# Edits to a minibinder against a DUF2147 protein

The target is a DUF2147 domain-containing protein from Alphaproteobacteria.

Target sequence: MKPVIFSLFAITLAAGHASAGPLDVFGTFATEEENSHVEIADCGDGTPCGTIVWIDPASVTDGKTPDTATDADGKKILGLTMLQGFEKKAKGWAGGTIYNPKEGKTYSSRMKRLDDGVLEVKGCIAMLCKTQNWKPVG

Starting binder, a helical design of 84 residues: GNELLEKYKSPENVRNGLEEAAEDLGEIPDEEAIEKAENFVKYFGLPEELFEEFKEMIRKKLPKKLAERVIKRAEEVKRELEAQ

The two are predicted to dock like this:
Amino acid sequence: MKPVIFSLFAITLAAGHASAGPLDVFGTFATEEENSHVEIADCGDGTPCGTIVWIDPASVTDGKTPDTATDADGKKILGLTMLQGFEKKAKGWAGGTIYNPKEGKTYSSRMKRLDDGVLEVKGCIAMLCKTQNWKPVG
Amino acid sequence: GNELLEKYKSPENVRNGLEEAAEDLGEIPDEEAIEKAENFVKYFGLPEELFEEFKEMIRKKLPKKLAERVIKRAEEVKRELEAQ
Repeated sequence: MKPVIFSLFAITLAAGHASAGPLDVFGTFATEEENSHVEIADCGDGTPCGTIVWIDPASVTDGKTPDTATDADGKKILGLTMLQGFEKKAKGWAGGTIYNPKEGKTYSSRMKRLDDGVLEVKGCIAMLCKTQNWKPVG
Repeated sequence: GNELLEKYKSPENVRNGLEEAAEDLGEIPDEEAIEKAENFVKYFGLPEELFEEFKEMIRKKLPKKLAERVIKRAEEVKRELEAQ
């Protein structure tokens, strides 16, 4: 009886850990409630700006649509810049602001990319913060 | 309507936020940490018990030299507020 042929060897390259350093905050992210997507891109000066680029239609109330949804001041939400003014620091972006369109309020903010690819976003009054975890989209 | 302000109207919620806040000050430049601590004292006007807990948490979470600077500035600000 002849030996069996063992000629098929699928060599799969093991992907290393995704290395998203803490300053790599650019991309599109779903907010923690997953009811909107924020695109974070260069403001034109190398700093990050976040713009609302999608709103879940199921989250829109009062007879409005994603295209007609407005913030507390009556401004259109889709296309709003809600993250801006950040400065680069050793471990992330700080000194910026985050705007909450539901409240019509602006908080101080910082953000960093976590090792698992999640974007950590903080909104703060003085040194007291609330942390959100935004998942990358796409 | 300010969700963050509503949360921190409660002294218990402020107390419970001190550890994370102190840790966060250690992740930013020293001068920015001192400024944020100054604004915290101005904004919340901490009662004496909470102010002592704030200082204790700063000593616990920050490098000794930074903690001393933060506490010194926070004490200066608190005295200024009380003098008004």

The site centres on target residues Lys122 to Lys130, where strands flank a short loop, Ala126 and Met127. It extends to target residues Asn100, Lys102, Glu103, Lys105, Tyr107 and Arg110.

Nothing here has been measured; all structures and effects on binding are model predictions. Each mutant is made from the running best and compared with it. The first running best is the starting binder, which cannot be placed reliably on the target.

## E3D/A21E

Binder Glu3 in helix 1 shortens to aspartate, and Ala21 in helix 2 becomes glutamate. Neither original residue has assignable contacts. The mutant ranks worse and is dropped. Its placement is also uncertain, so no structural reason can be given.

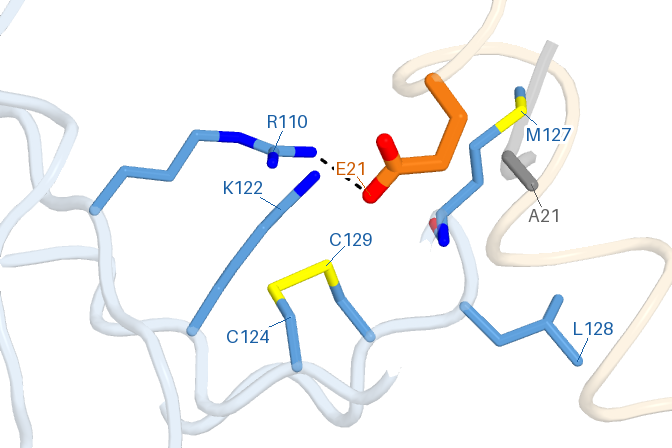
A21E with target Arg110, Lys122 and Met127; in close-ups the old side chain is gray, the new one orange and target residues blue. In every panel, a dashed line is a polar contact in that particular model; the text follows the consensus of the predictions, so the two can differ.

## Y8F

Binder Tyr8 in helix 1, whose partners are unknown, loses its hydroxyl. Computed binding stays about level, and the edit is not kept. The binder does now adopt a defined position, with Phe8 against target Ile125, Leu128 and Lys130. A nonpolar ring plausibly suits that surface, but alone it brings no clear gain.

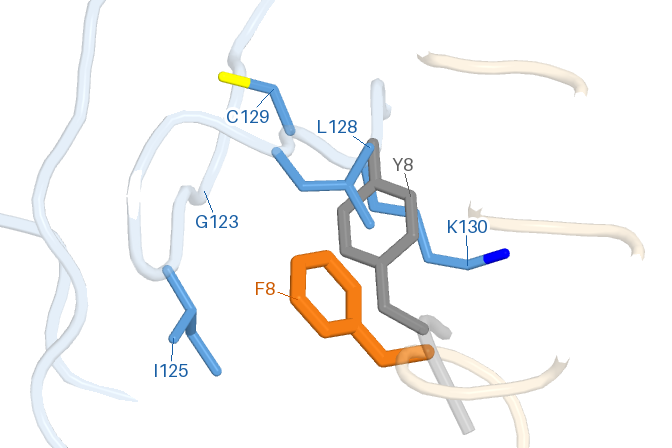
Y8F with target Ile125, Leu128 and Lys130, the old binder superposed on the new pose.

## E20D

Binder Glu20 in helix 2, also without assignable contacts, keeps its charge but loses a methylene group. This is expected to reduce affinity, and glutamate stays. Shorter reach could matter, though the complex is too uncertain to show it.

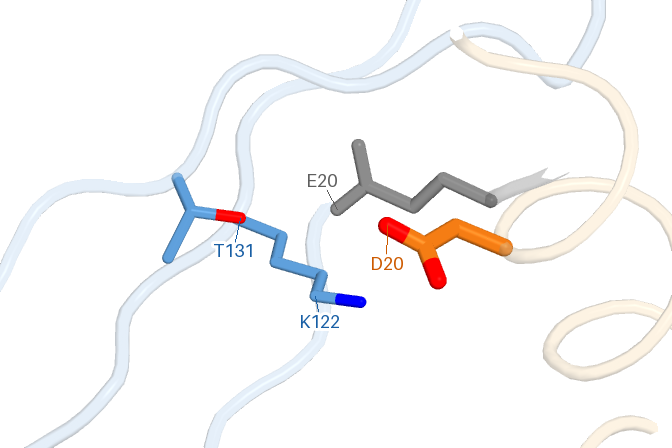
E20D with target Lys122 and Thr131.

## A22V

Valine replaces binder Ala22 in helix 2, which has no known partner. The mutant ranks about the same and is set aside. It can be placed on the target, but Val22 only grazes target Met127, perhaps burying too little surface to matter.

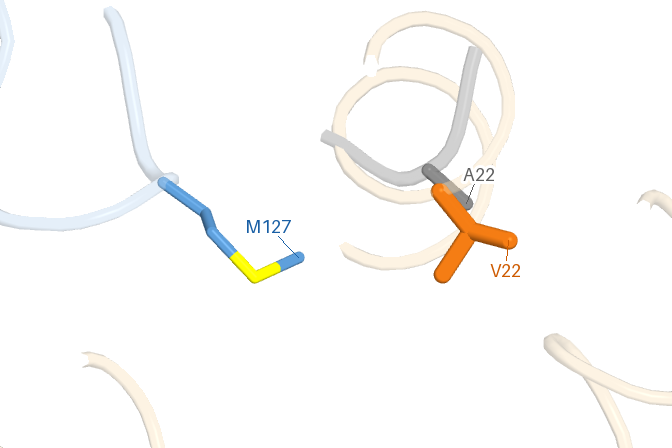
A22V with target Met127.

## K7Y/Y8F

In helix 1, binder Lys7 becomes tyrosine and Tyr8 becomes phenylalanine; neither old residue has defined contacts. The pair is predicted to boost binding greatly and becomes the running best.

Tyr7 lies against target Lys130, while Phe8 meets target Ile125, Leu128 and Cys129. An aromatic ring can cover the hydrocarbon stem of a lysine, and removing Lys7 may also relieve repulsion between positive charges. Since Y8F alone changes little, the gain requires K7Y, either by itself or in cooperation with Phe8.

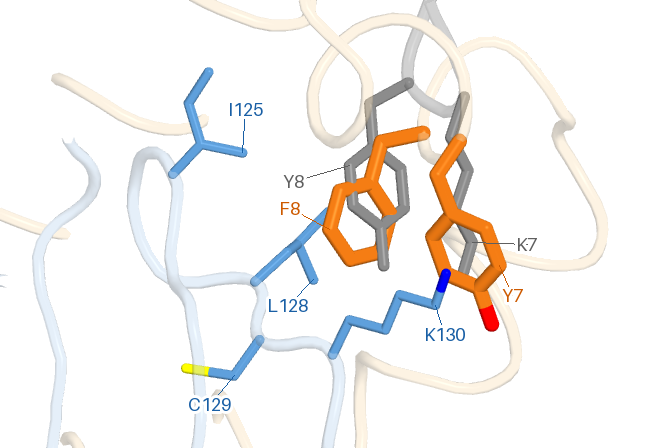
K7Y/Y8F with target Ile125, Leu128, Cys129 and Lys130.

## L25V

Binder Leu25 in helix 2, which rests on target Met127, shortens to valine. Computed binding goes down sharply, so leucine is retained. Val25 makes no lasting target contact, and the interface rearranges: binder Leu18 meets target Met127 and Leu128, while binder Glu20 loses its salt bridge to target Arg110. Leucine's reach probably matters, and valine is also less suited to a helix.

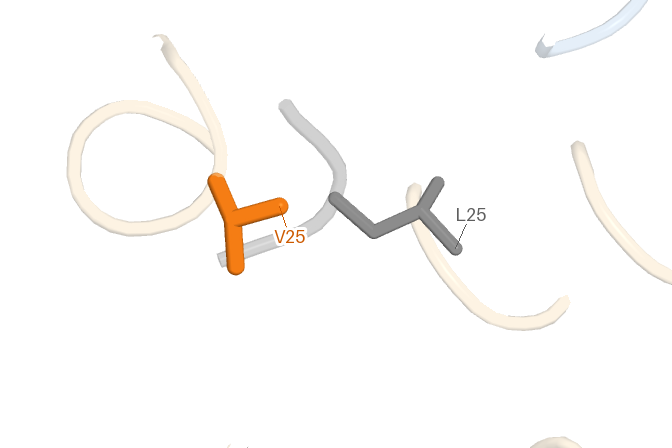
L25V with the old binder superposed on the new pose and no target residue near enough to draw.

## F44A

Binder Phe44 in helix 3, touching target Ala126 and Leu128, is cut back to alanine. Predicted affinity is about unchanged, and the running best stands. Ala44 has no stable partner; target Leu128 gains binder Leu18 and loses binder Val14. The ring seems dispensable in this background, possibly because its neighbours repack.

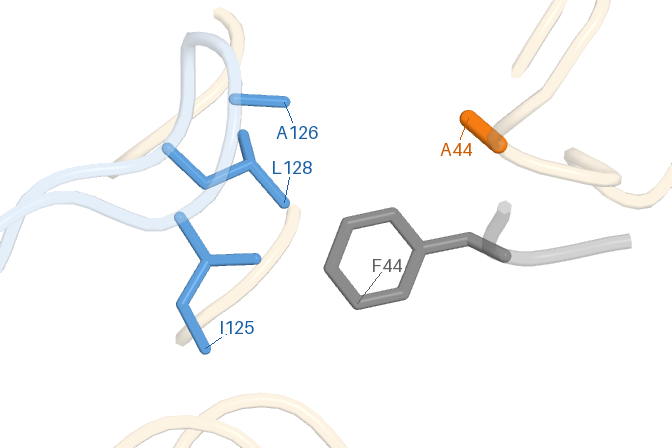
F44A with target Ile125, Ala126 and Leu128.

## N2R/F40W

Binder Asn2, a loop residue that lies against target Tyr107 and hydrogen-bonds to it, becomes arginine. Binder Phe40 in helix 3, on target Met127 and Leu128, becomes tryptophan. Together they are predicted to destabilize the complex severely, and both are discarded.

Trp40 keeps the same partners, whereas Arg2 merely brushes target Asn100, Glu103 and Tyr107. The lost hydrogen bond is a likely cost, but it cannot be separated from the added bulk at position 40.

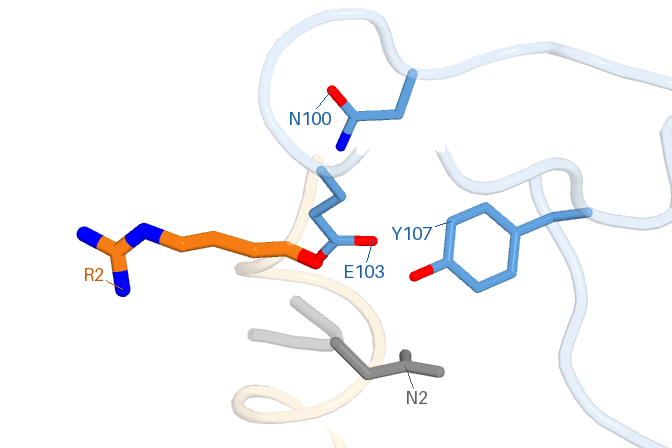
N2R with target Asn100, Glu103 and Tyr107.

## Y7W/F8V

Binder Tyr7, on target Lys130, grows to tryptophan, while Phe8, on target Ile125, Leu128 and Cys129, shrinks to valine. The mutant ranks worse and is not kept. Trp7 spreads over target Leu128, Cys129 and Lys130, but Val8 reaches only Ile125, and binder Glu3 loses its backbone hydrogen bond to target Glu103. A bigger ring at position 7 may be unable to stand in for one at position 8, although either edit could be responsible.

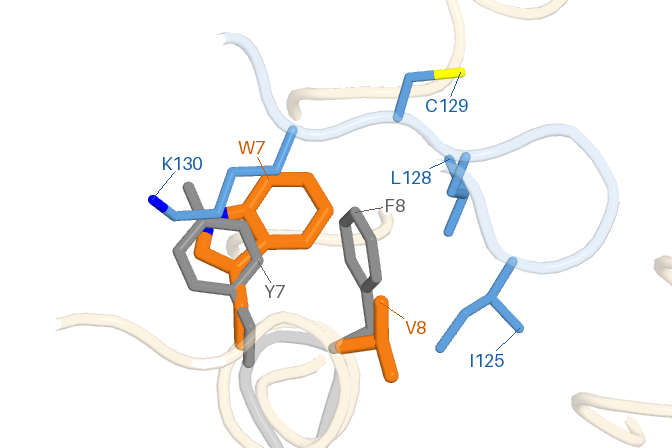
Y7W/F8V with target Ile125, Leu128, Cys129 and Lys130.

## E3Y

Tyrosine replaces binder Glu3, which touches target Glu103 and makes a backbone hydrogen bond to it despite their like charges. Computed binding hardly moves, and Glu3 stays. Tyr3 contacts target Lys102 and Glu103, while backbone hydrogen bonds now link binder Asn2 to target Asn100 and binder Leu4 to target Glu103. The binder's N terminus appears to trade one arrangement for a comparable one.

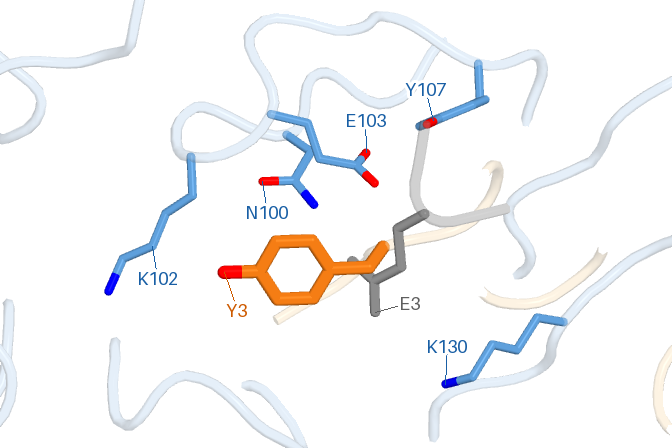
E3Y with target Asn100, Lys102, Glu103 and Tyr107.

## Y43N

Binder Tyr43 in helix 3, against target Ile125 and Ala126, becomes a small, polar asparagine. Little change in affinity is expected, and the edit is left out. Asn43 holds no persistent target contact, while binder Phe54 in helix 4 reaches target Met127. The tyrosine may contribute little overall, or the new contact may offset its loss.

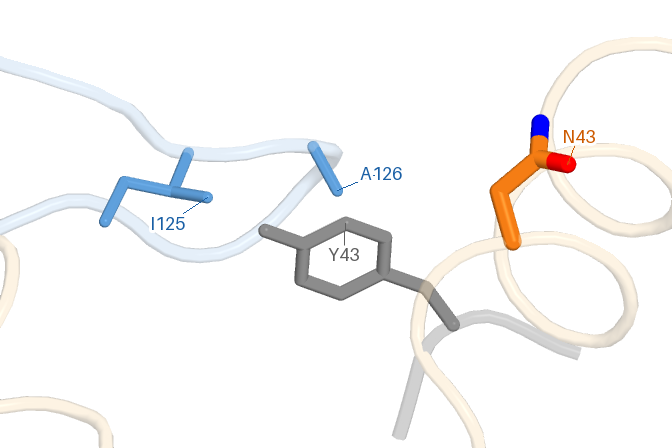
Y43N with target Ile125 and Ala126.

## K36W

Binder Lys36 in helix 3, alongside target Met127, becomes tryptophan. The edit is predicted to diminish binding and is dropped. Trp36 still touches Met127 and adds a hydrogen bond to the backbone of target Ala126. However, binder Ala21 and Leu25 both lose Met127, and the salt bridge from binder Glu20 to target Arg110 breaks. The bulky ring seems to gain its local contact at the expense of helix 2.

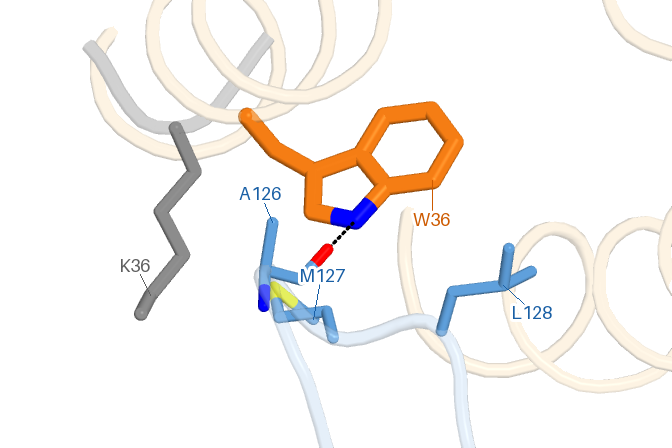
K36W with target Ala126, Met127 and Leu128.

## F8G

Glycine removes the side chain of binder Phe8, which contacts target Ile125, Leu128 and Cys129. This mutant ranks far worse, and Phe8 is retained. The binder can no longer be placed reliably. The ring is probably an anchor, though flexible glycine may also weaken helix 1.

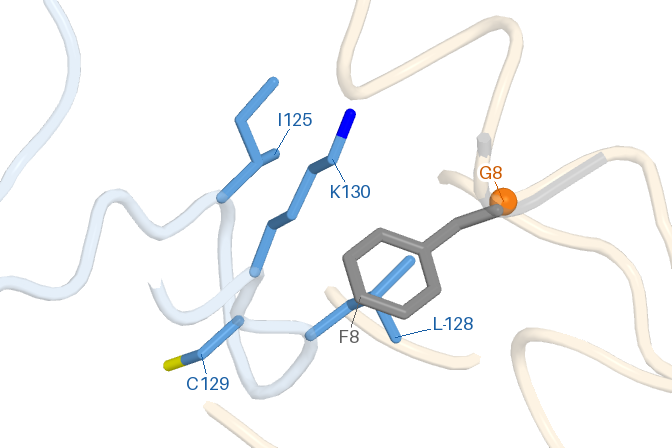
F8G with target Ile125, Leu128, Cys129 and Lys130.

## Y43V

Binder Tyr43, against target Ile125 and Ala126, becomes valine. The edit is expected to enhance affinity and joins the running best. Val43 touches only Ala126. A compact nonpolar group may fit beside this target loop more easily than tyrosine, while preserving a contact that asparagine gives up.

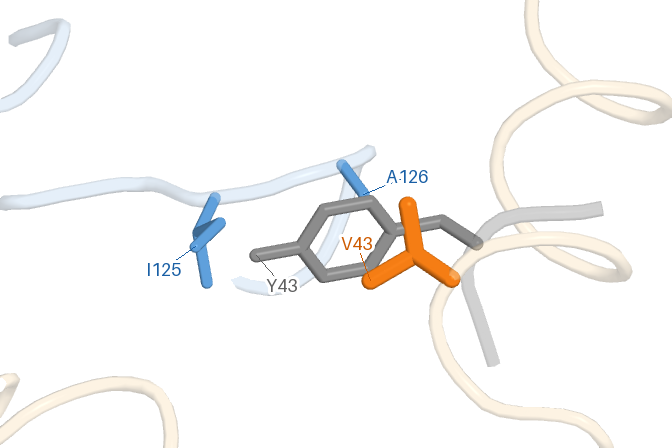
Y43V with target Ile125 and Ala126.

## V14W

Binder Val14 in helix 2, touching target Leu128, grows to tryptophan. Computed binding goes up, making this mutant the running best.

Trp14 keeps the same partner, and its broad ring may cover the leucine more fully. Nearby repacking could also contribute: binder Phe44 gains target Ile125, and binder Phe54 gains target Met127. The improvement comes even though binder Leu4, Phe8 and Glu20 lose their links to target Gly123, Ile125 and Arg110, respectively.

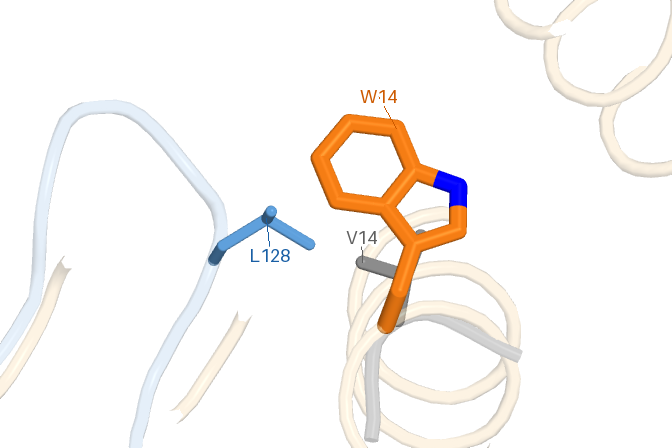
V14W with target Leu128.

## E3L/F44A

Binder Glu3, with its backbone hydrogen bond to target Glu103, becomes leucine. Binder Phe44, now on target Ile125 and Leu128, becomes alanine. The combination is predicted to destabilize the complex and is not carried forward.

Leu3 preserves the hydrogen bond, but Ala44 has no lasting contact and binder Val43 loses target Ala126. Although F44A is neutral in the earlier background, the ring may matter more once Val43 and Trp14 are present. A cost from Leu3 cannot be excluded.

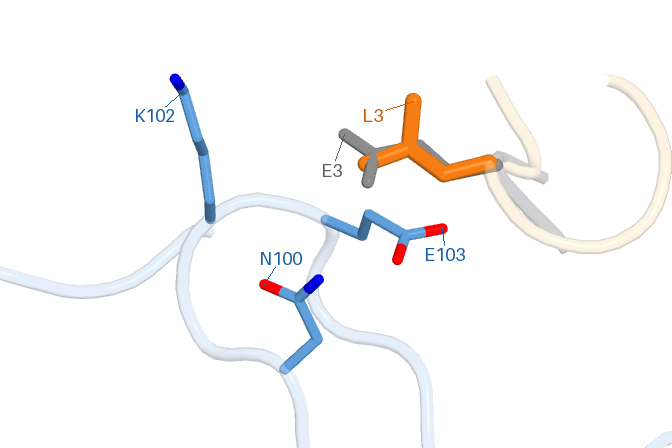
E3L with target Asn100, Lys102 and Glu103.

## L4Y

Binder Leu4 in helix 1, nestled among target Tyr107, Cys124, Ile125 and Lys130, becomes tyrosine. The mutant ranks worse, so leucine stays. Tyr4 exchanges target Cys124 for Gly123, and binder Glu3 gains a salt bridge to target Lys130. The contacts do not clearly explain the decline; a rigid ring with a polar tip may fit this spot less well.

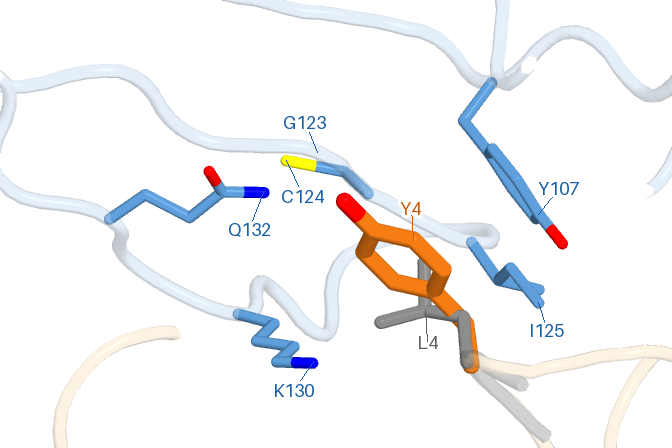
L4Y with target Tyr107, Gly123, Cys124, Ile125 and Lys130.

## E3K

Lysine reverses the charge of binder Glu3, which sits against the acidic target Glu103. Predicted binding is much the same, leaving the running best in place. Lys3 keeps the contact and the backbone hydrogen bond but forms no salt bridge. As with E3Y, removing the like charge brings no clear benefit, suggesting that this side chain matters little.

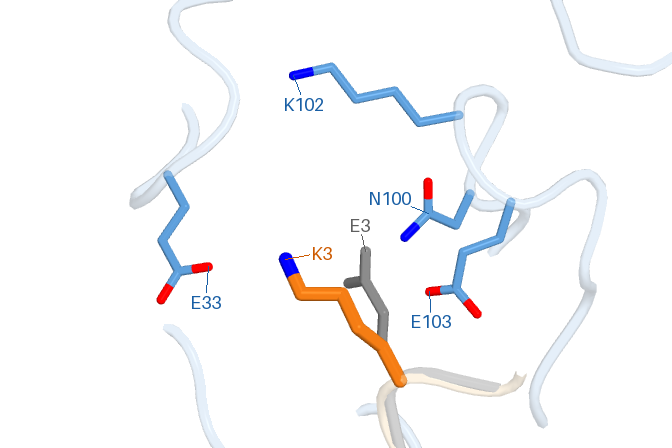
E3K with target Glu33, Asn100, Lys102 and Glu103.

## N2K/L4F

Binder Asn2, hydrogen-bonded to target Tyr107, becomes lysine. Binder Leu4, among target Tyr107, Cys124, Ile125 and Lys130, becomes phenylalanine. These edits are expected to reduce affinity, and neither is kept.

Phe4 retains leucine's partners and adds target Leu128. Lys2, however, loses Tyr107 and only skims target Glu103, while binder Leu5 loses target Ile125. The missing hydrogen bond echoes N2R/F40W and the added ring echoes L4Y, so either edit or both may be costly.

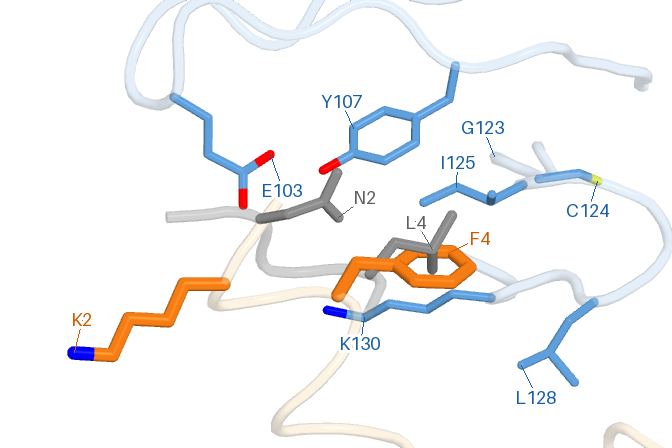
N2K/L4F with target Glu103, Tyr107, Ile125, Leu128 and Lys130.

## The design carrying K7Y/Y8F/V14W/Y43V

The overall best design carries these four edits. It ranks far better than the start, and its interface is predicted with confidence.

Final sequence: GNELLEYFKSPENWRNGLEEAAEDLGEIPDEEAIEKAENFVKVFGLPEELFEEFKEMIRKKLPKKLAERVIKRAEEVKRELEAQ

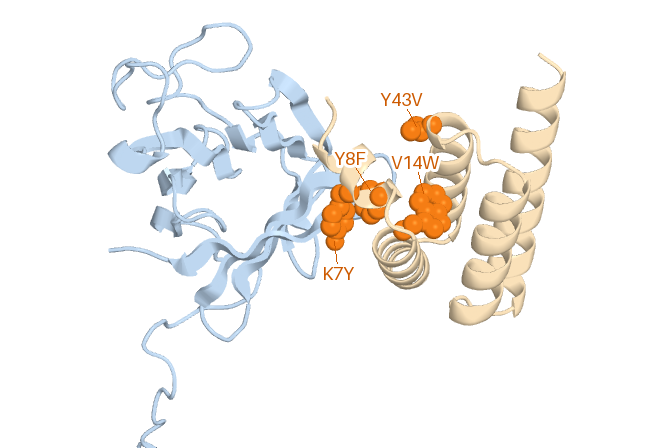
The whole final complex, with the target pale blue, the binder pale orange and side chains that differ from the start as orange spheres.

## What this target wants from a binder

The predictions favor nonpolar coverage of the target from Ile125 to Lys130. Helix 1 supplies Tyr7 against target Lys130, Phe8 against target Leu128 and Cys129, and the aliphatic Leu4 against target Tyr107 and Ile125. Binder Trp14, Phe40 and Phe44 also gather around target Leu128, while binder Ala21, Leu25, Phe40 and Phe54 surround target Met127. The preferred size depends on position: large and aromatic at 14, as long as leucine at 25, and compact and nonpolar at 43.

Polar contacts border this patch. Binder Asn2 hydrogen-bonds to target Tyr107, and binder Glu20 and Asp24 form salt bridges with target Lys122 and Arg110, respectively, though no mutant isolates their value in this interface. Binder position 3 accepts acidic, basic or aromatic side chains.

The predictions disfavor stripping the ring from binder position 8, shortening Leu25, and placing tyrosine at 4 or tryptophan at 36. Long basic residues at position 2 also fare poorly, although they are tried only alongside other edits. Added bulk is favored only in some places, and a new contact may not repay the packing it disturbs.